# Substitutions in a nanobody against holo-[acyl-carrier-protein] synthase

The target is holo-[acyl-carrier-protein] synthase from Bacillota, the enzyme that attaches a phosphopantetheine arm to acyl carrier protein. The modelled site is a stretch of isoleucine-rich strands, with adjoining helix and loop residues.

Target sequence: MNILDIGIDIVEIGRIKNALDSNGNFLKKLFTDKEIELFRSKGYAPQTIAGNFVAKEAISKSLGLGIRGYDFKDIEILRDKLGKPIVKTHNNLEKICESYNVLEIKVSISHGKDYAIANAMTIIKDN

Starting nanobody: EVQLLESGGGEVQPGGSLRLSCAASGFTISKYAMHWYRQAPGKQREWVSTIITDGTTFYASSVKGRFTISRDNAKNTLYLQMSSLRAEDTAVYYCAKFERGRSGSSQRFYWGQGTLVTVKP

A model of the two together, with the target as the first chain:
Amino acid sequence: MNILDIGIDIVEIGRIKNALDSNGNFLKKLFTDKEIELFRSKGYAPQTIAGNFVAKEAISKSLGLGIRGYDFKDIEILRDKLGKPIVKTHNNLEKICESYNVLEIKVSISHGKDYAIANAMTIIKDN
Amino acid sequence: EVQLLESGGGEVQPGGSLRLSCAASGFTISKYAMHWYRQAPGKQREWVSTIITDGTTFYASSVKGRFTISRDNAKNTLYLQMSSLRAEDTAVYYCAKFERGRSGSSQRFYWGQGTLVTVKP
């Protein structure tokens, strides 16, 4: 069991709010229906949306150079009943992760007033 | 050349406190996001805390309210003040600086050698 890579990213919440205001397709383009329902349940709070956005960025970095050919919404980030982020992969990404023996993608999300940060780690079975 | 030297680890009782230090050389600490990670025996390395250039701080949910990241720019040193320590906080603690990778999907991390924190029963 090895770490493929670690990713970390930071986004200004205001940039996410501006993207929401200026692009009517922003949510549908980048997020799954289940993620959008999560956002709706939390009042479309920009910090929640920014958290999921930056988590996808961090996860993309943790997948490294070897895992390519997937869409941003192939990464789905929900919450368990304790509020812990749960990462699921879909479509091409799911198949590619299986072929690379990806065991788990872990992510931590935090946000404050102006920023959201995410740290991600992709764990693989032996190469 | 970038170097990071952690210190301040040791043994402590549950509920106790420690302050970790990370002396940085080869760069100016205030110009970069700086991070603490930890790795418990038999576990994967995990993110603990970040301070960014404007002084904003972030914490993993497992340590929020108990740990405080800070820096002293005159000493070029990063700190982690740990309090209310628990058995699950036992780990080697690493400070880190990162740079963005060239082609998008990875990052270049600079790590220190780590300092061991042991919370004993």

Every structure and effect described here is a computed prediction, not a measurement. Residues are numbered sequentially along each chain, without an antibody numbering scheme. Each trial makes substitutions in the running best, initially the starting nanobody, and they carry forward only if the variant scores above it.

1. What happens when the binder's CDR3 takes S105Q, S106E and Q107W? Q107 rests against target G7, I8 and K61 and hydrogen-bonds to the I8 backbone, while S105 only grazes the target and S106 has no lasting contact. Predicted binding is greatly reduced, and the variant cannot be placed reliably. Tryptophan may be too bulky to replace an amide beside the strand, though the other substitutions could share the blame.

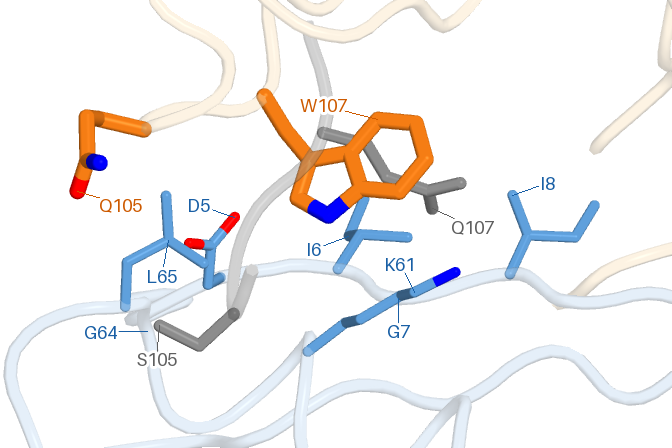
Binder Q107W and S105Q beside target G7, I8, K61 and L65, with old side chains gray, new ones orange and target residues blue. Throughout, dashed lines are the polar contacts of just the one model drawn; the discussion ignores those that don't recur across predictions.

2. Binder F58, in CDR2, lies against target Y115 and I117. How does F58R fare? It scores far below the running best, with no dependable bound arrangement. The likely reason is that a flexible, charged side chain is a poor cover for a patch formed by an aromatic ring and an isoleucine.

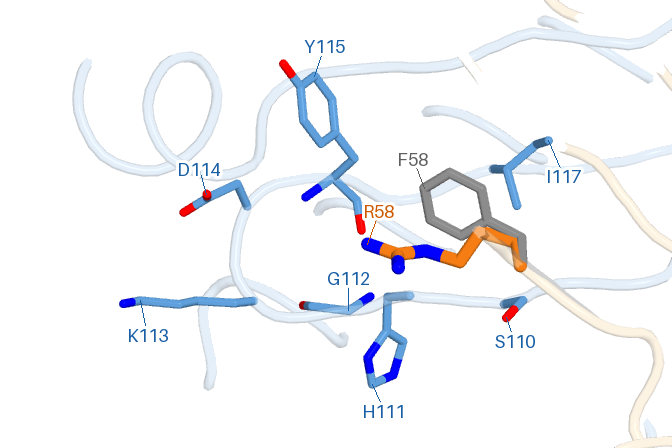
Binder F58R laid onto the earlier design's pose, near target H111, Y115 and I117.

3. Binder F98, in CDR3, contacts target I8. What does F98V do? Predicted affinity rises sharply, and this variant becomes the running best. Valine still reaches I8, and binder D54 and T56 now lean on target Y115, although binder W47 leaves target S108 and S110. The smaller side chain probably lets the nanobody settle differently, bringing CDR2 closer to Y115.

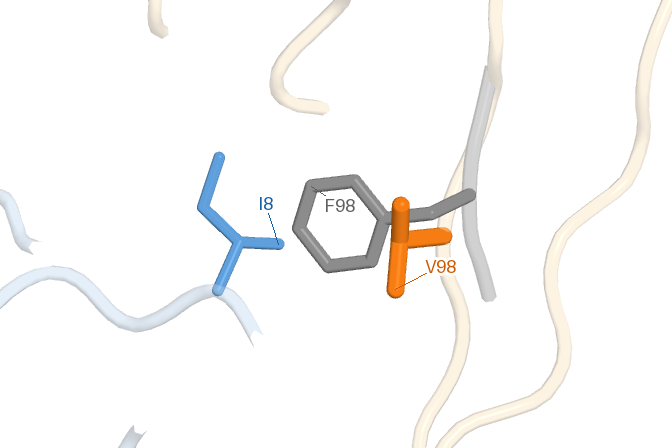
Binder F98V next to target I8.

4. What follows from S103N, S105N and F109L in CDR3? Both serines brush target L65, S105 also brushes K61, and binder F109 spans target I6 and I8. Predicted binding is reduced. N103 has no persistent partner, N105 only skims K61, and L109 keeps I6 without I8. Thinner coverage of the isoleucines is a plausible cause, but it cannot be separated from the serine substitutions.

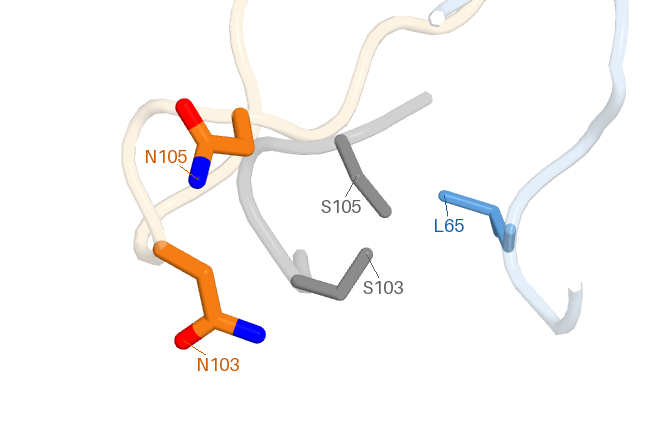
Binder S105N and S103N with target L65.

5. Binder F58 now covers target H111, Y115 and I117, binder S106 meets target L65, and binder Q107 holds target I8 and K61. How do F58W, S106L and Q107H affect the complex? They are predicted to destabilize it severely, and no trustworthy pose emerges. All three add bulk, so crowding may contribute, as may losing the amide that bonds to the I8 backbone.

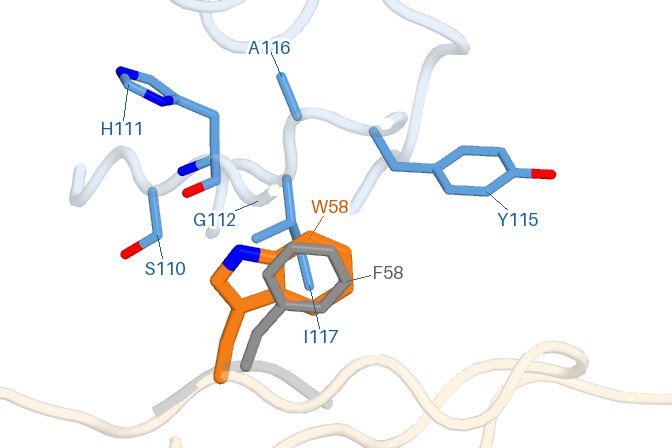
Binder F58W among target S110, H111, Y115 and I117.

6. What is the effect of Y32D, I52L and Q107N? Binder Y32 in CDR1 makes no regular contact, I52 in CDR2 touches target Y115, and Q107 engages target I8 and K61. Predicted binding is improved, and all three join V98 in the running best. L52 reaches target I10 as well as Y115, N107 keeps the I8 backbone bond and the K61 contact, and D32 remains unengaged. Binder R100 gains a salt bridge to target D9, and binder F58 adds target S110. Leucine's different shape and the shorter amide may allow a closer fit, though neither is tested alone.

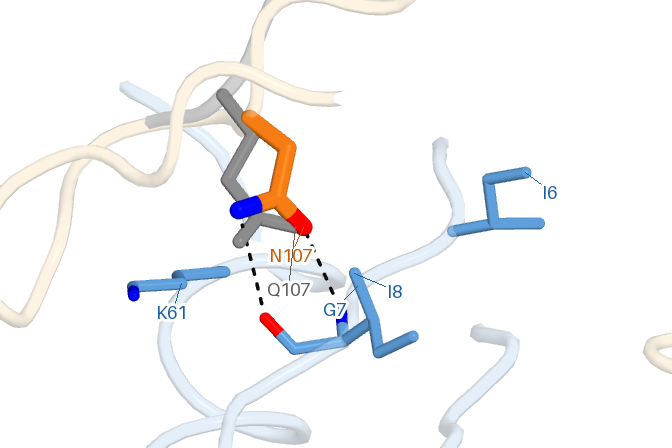
Binder Q107N beside target I6, G7, I8 and K61.

7. Binder N107 hydrogen-bonds to the target I8 backbone and rests on target K61. What does N107T do on its own? Predicted affinity falls. Threonine makes only glancing contacts and no backbone bond, while binder W47, V98 and R100 lose their packing against target I117, I8 and D9, respectively. Its hydroxyl probably cannot reach where the amides of glutamine and asparagine do, and that bond may steady the wider interface.

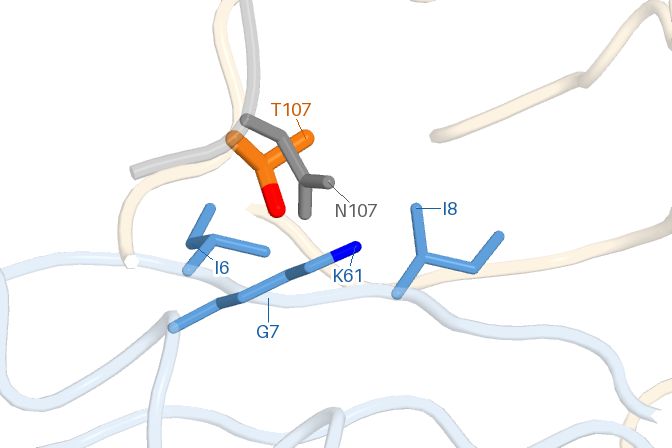
Binder N107T with target I6, G7, I8 and K61.

8. How does the design respond to D54N, V98P and F109Y? Binder D54 hydrogen-bonds to target Y115, while V98 and F109 sit against target I8 and I6, respectively. The variant scores far below the running best and has no reliable placement. Proline could distort the base of CDR3, tyrosine brings a hydroxyl toward a nonpolar surface, and asparagine may accept the Y115 bond less well. Any of these might be responsible.

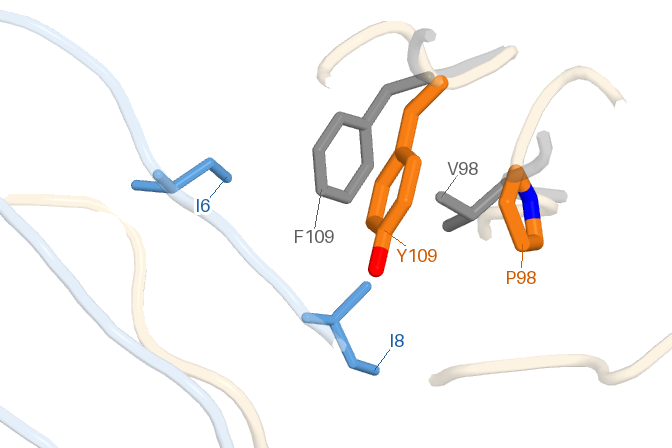
Binder F109Y and V98P laid onto the earlier design's pose, with target I6 and I8.

9. Binder T56, in CDR2, leans on target Y115. What comes of T56L? It is predicted to diminish binding greatly. Leucine still touches Y115, but the hydrogen bond from binder D54 to that tyrosine disappears, as does the contact of binder W111 with target I6. The larger side chain seems to nudge the nanobody out of position, at a cost to contacts elsewhere.

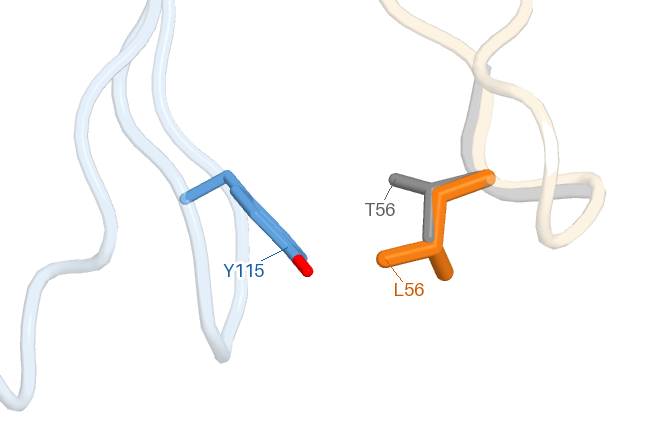
Binder T56L beside target Y115.

10. What does F58Y do, adding a hydroxyl to the binder ring that lies against target S110, H111, Y115 and I117? Predicted affinity falls steeply. Tyrosine gains a hydrogen bond to the Y115 backbone but loses S110, and binder D54 no longer bonds to Y115. Satisfying the hydroxyl probably shifts CDR2, so that the new bond costs more than it returns.

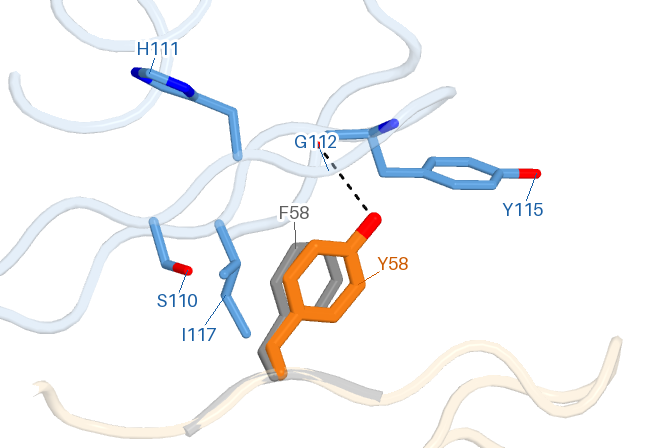
Binder F58Y among target S110, H111, Y115 and I117.

11. Binder L52 contacts target I10 and Y115, N107 bonds to the target I8 backbone, and F109 covers target I6. What results from L52I, N107L and F109S? The set is predicted to destabilize the complex strongly, leaving its geometry uncertain. Isoleucine served at position 52 earlier, so suspicion falls more on the other two: a leucine side chain cannot hydrogen-bond, and serine offers little nonpolar surface.

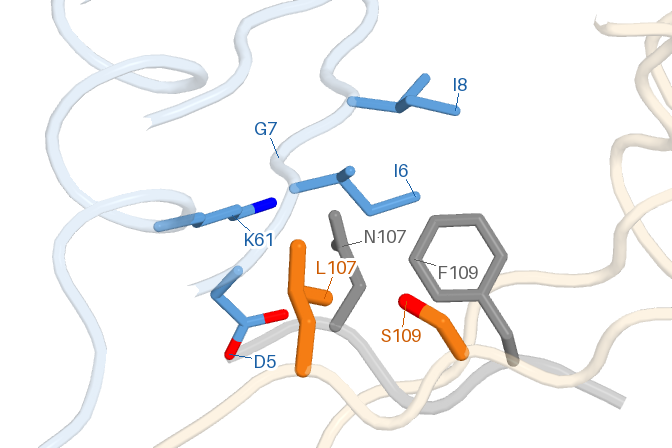
Binder N107L and F109S near target I6, I8 and K61.

12. What if F58Y comes with R100Y and G101Q? Binder F58 occupies the patch around target Y115. In CDR3, R100 pairs with target D9 and bonds to the target I10 backbone, and the G101 backbone bonds to target K61. Predicted binding is reduced by a wide margin, and no credible pose is found. F58Y is damaging alone and may be enough to explain this, so little can be inferred about its companions.

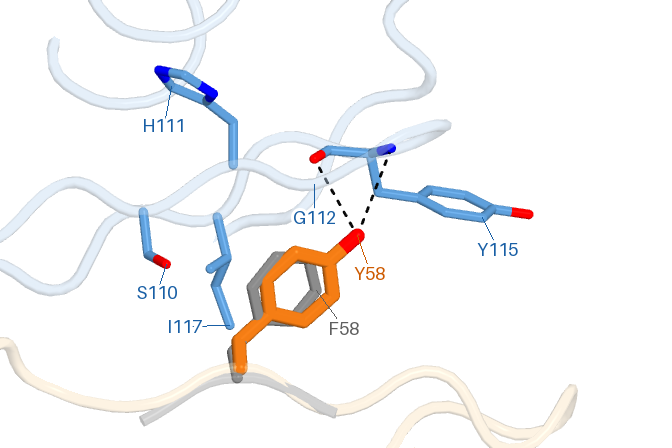
Binder F58Y with target S110, H111, G112, Y115 and I117.

13. How do F58L, S106G and N107T fare together? Binder F58 touches target S110, H111, Y115 and I117, S106 now bonds to target D5, and N107 bonds to the target I8 backbone. The variant scores far below the running best. L58 keeps all of those partners but S110, which binder W47 and Y59 pick up. G106 and T107 make only faint contacts, and binder V98 and R100 lose some of theirs. This resembles N107T alone, suggesting that much of the trouble lies in CDR3.

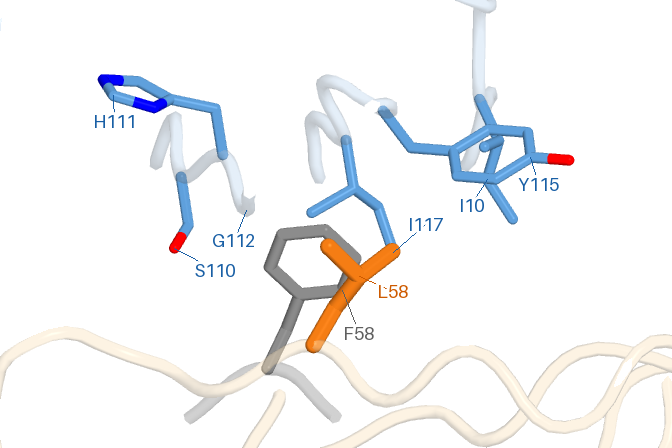
Binder F58L near target I10, S110, H111, Y115 and I117.

14. What happens when F58L is combined with R100T and G101R? Binder F58 sits on the same patch, R100 engages target D9 and I10, and G101 bonds to target K61. The combination is predicted to boost binding, and all three enter the running best. L58 holds target H111, Y115 and I117, while target S110 gains packing from binder W47 and a backbone hydrogen bond from binder Y59. T100 merely grazes K61, R101 has no stable partner, and binder S103 loses a bond to target E57. The S110 contacts appear in both L58 variants, so leucine plausibly makes room for them, but the gain cannot be assigned to one substitution. The D9 salt bridge appears dispensable here.

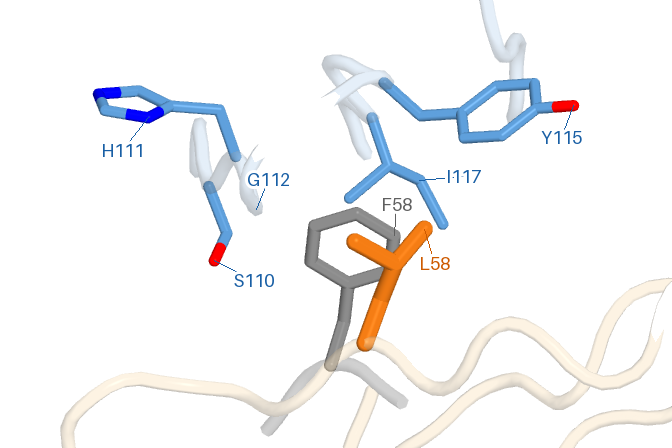
Binder F58L among target S110, H111, Y115 and I117.

15. Binder H35 in CDR1 touches target I8, Y59 in CDR2 bonds through its backbone to target S110, and F109 spans target I6 and I8. What do H35E, Y59T and F109L do? Predicted affinity falls a long way, and the bound position becomes unreliable. A carboxylate beside I8 would probably be costly to bury, and leucine may cover the isoleucines less fully, though the individual effects are unresolved.

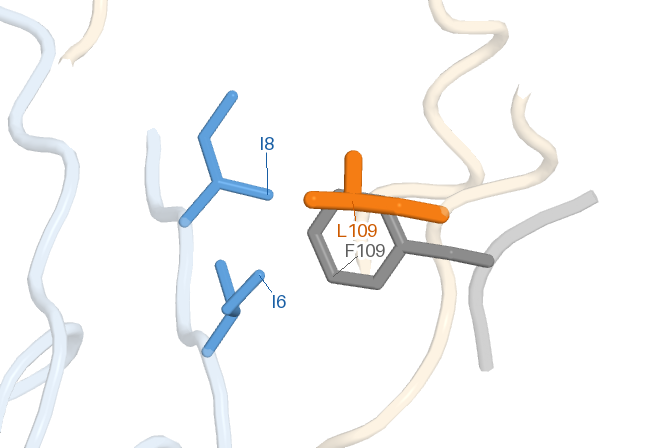
Binder F109L beside target I6 and I8.

16. What is the result of D54Y, Y59H and S103E? Binder D54 and Y59 bond to target Y115 and S110, respectively, and S103 skims target L65 and R68. Predicted binding is greatly reduced, and the nanobody adopts a different pose. Y54 meets target D21, H59 has no consistent contact, and E103 forms a salt bridge with target R79 and touches target I109. Loss of the CDR2 anchors may permit the move, and the new contacts apparently do not compensate.

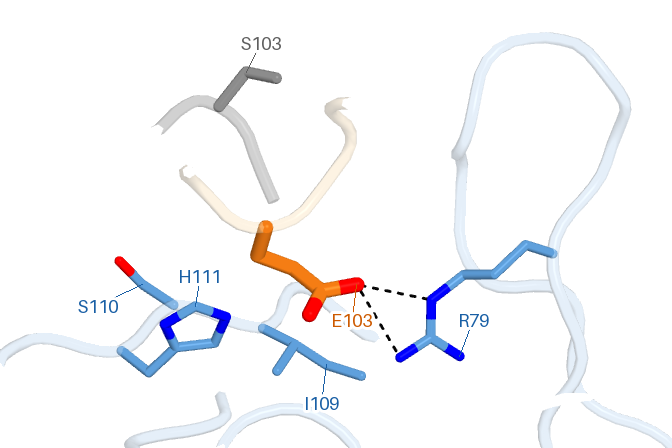
Binder S103E near target R79, I109, S110 and H111, with the old binder laid onto the new pose.

17. How does CDR3 respond to S103Y, G104W and S105H? Binder S103 brushes target L65 and R68, G104 brushes target K61, and S105 hydrogen-bonds to R68. The substitutions are predicted to diminish binding. Y103 finds no lasting partner, W104 rests on L65, and H105 bonds to target E57 and S60 in place of R68. These contacts do not explain the decline, though losing glycine's flexibility might strain the loop.

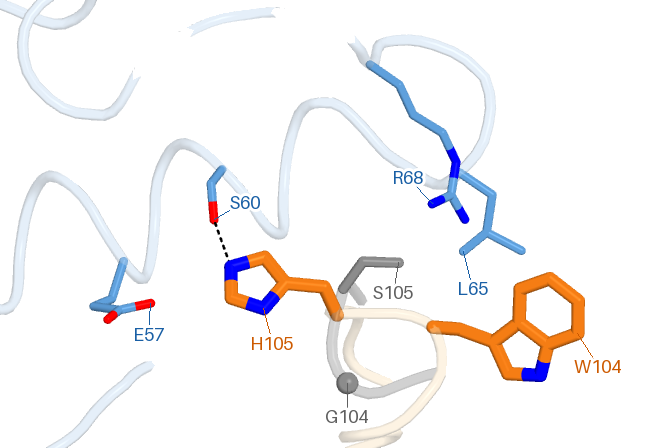
Binder S105H and G104W with target E57, S60, L65 and R68.

The best design overall comes from trial 14. It carries Y32D, I52L, F58L, F98V, R100T, G101R and Q107N, scores far above the starting nanobody, and has a confidently predicted interface.

Final nanobody: EVQLLESGGGEVQPGGSLRLSCAASGFTISKDAMHWYRQAPGKQREWVSTILTDGTTLYASSVKGRFTISRDNAKNTLYLQMSSLRAEDTAVYYCAKVETRRSGSSNRFYWGQGTLVTVKP

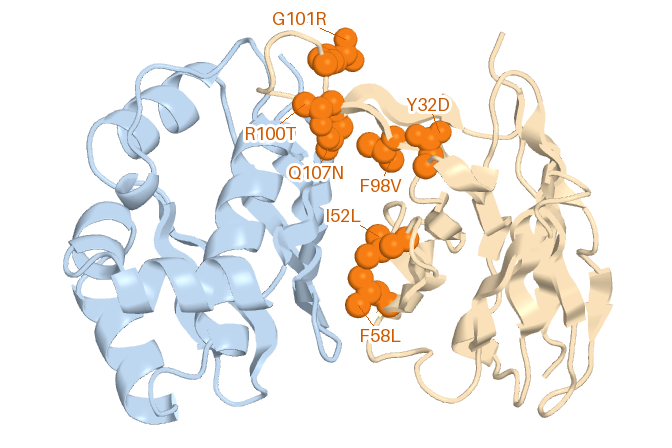
The final complex, with the target pale blue, the binder pale orange and side chains that differ from the start as orange spheres.

The predictions favor a binder that covers the target's strands with nonpolar side chains of closely matched size. Around target I6 and I8, the interface rests on binder H35, V98, F109 and W111, with valine clearly preferred to phenylalanine at 98. Around target Y115 and I117, it rests on binder W47, T50, L52, a compact T56 and a wholly nonpolar residue at 58, either leucine or phenylalanine.

They also favor keeping particular hydrogen bonds, chiefly from an amide at binder 107 to the target I8 backbone and from binder D54 to target Y115. Binder Y37, Y59 and S105 add bonds to target N119, S110 and R68, respectively, though none of these is tested alone.

The clearest things to avoid are arginine or tyrosine at binder 58, leucine at 56 and threonine at 107. Grouped substitutions argue more tentatively against replacing binder F109 or loading the CDR3 tip with aromatic residues. In these predictions, an added hydrogen bond or salt bridge is no sure gain, and its value depends on what happens to the rest of the interface.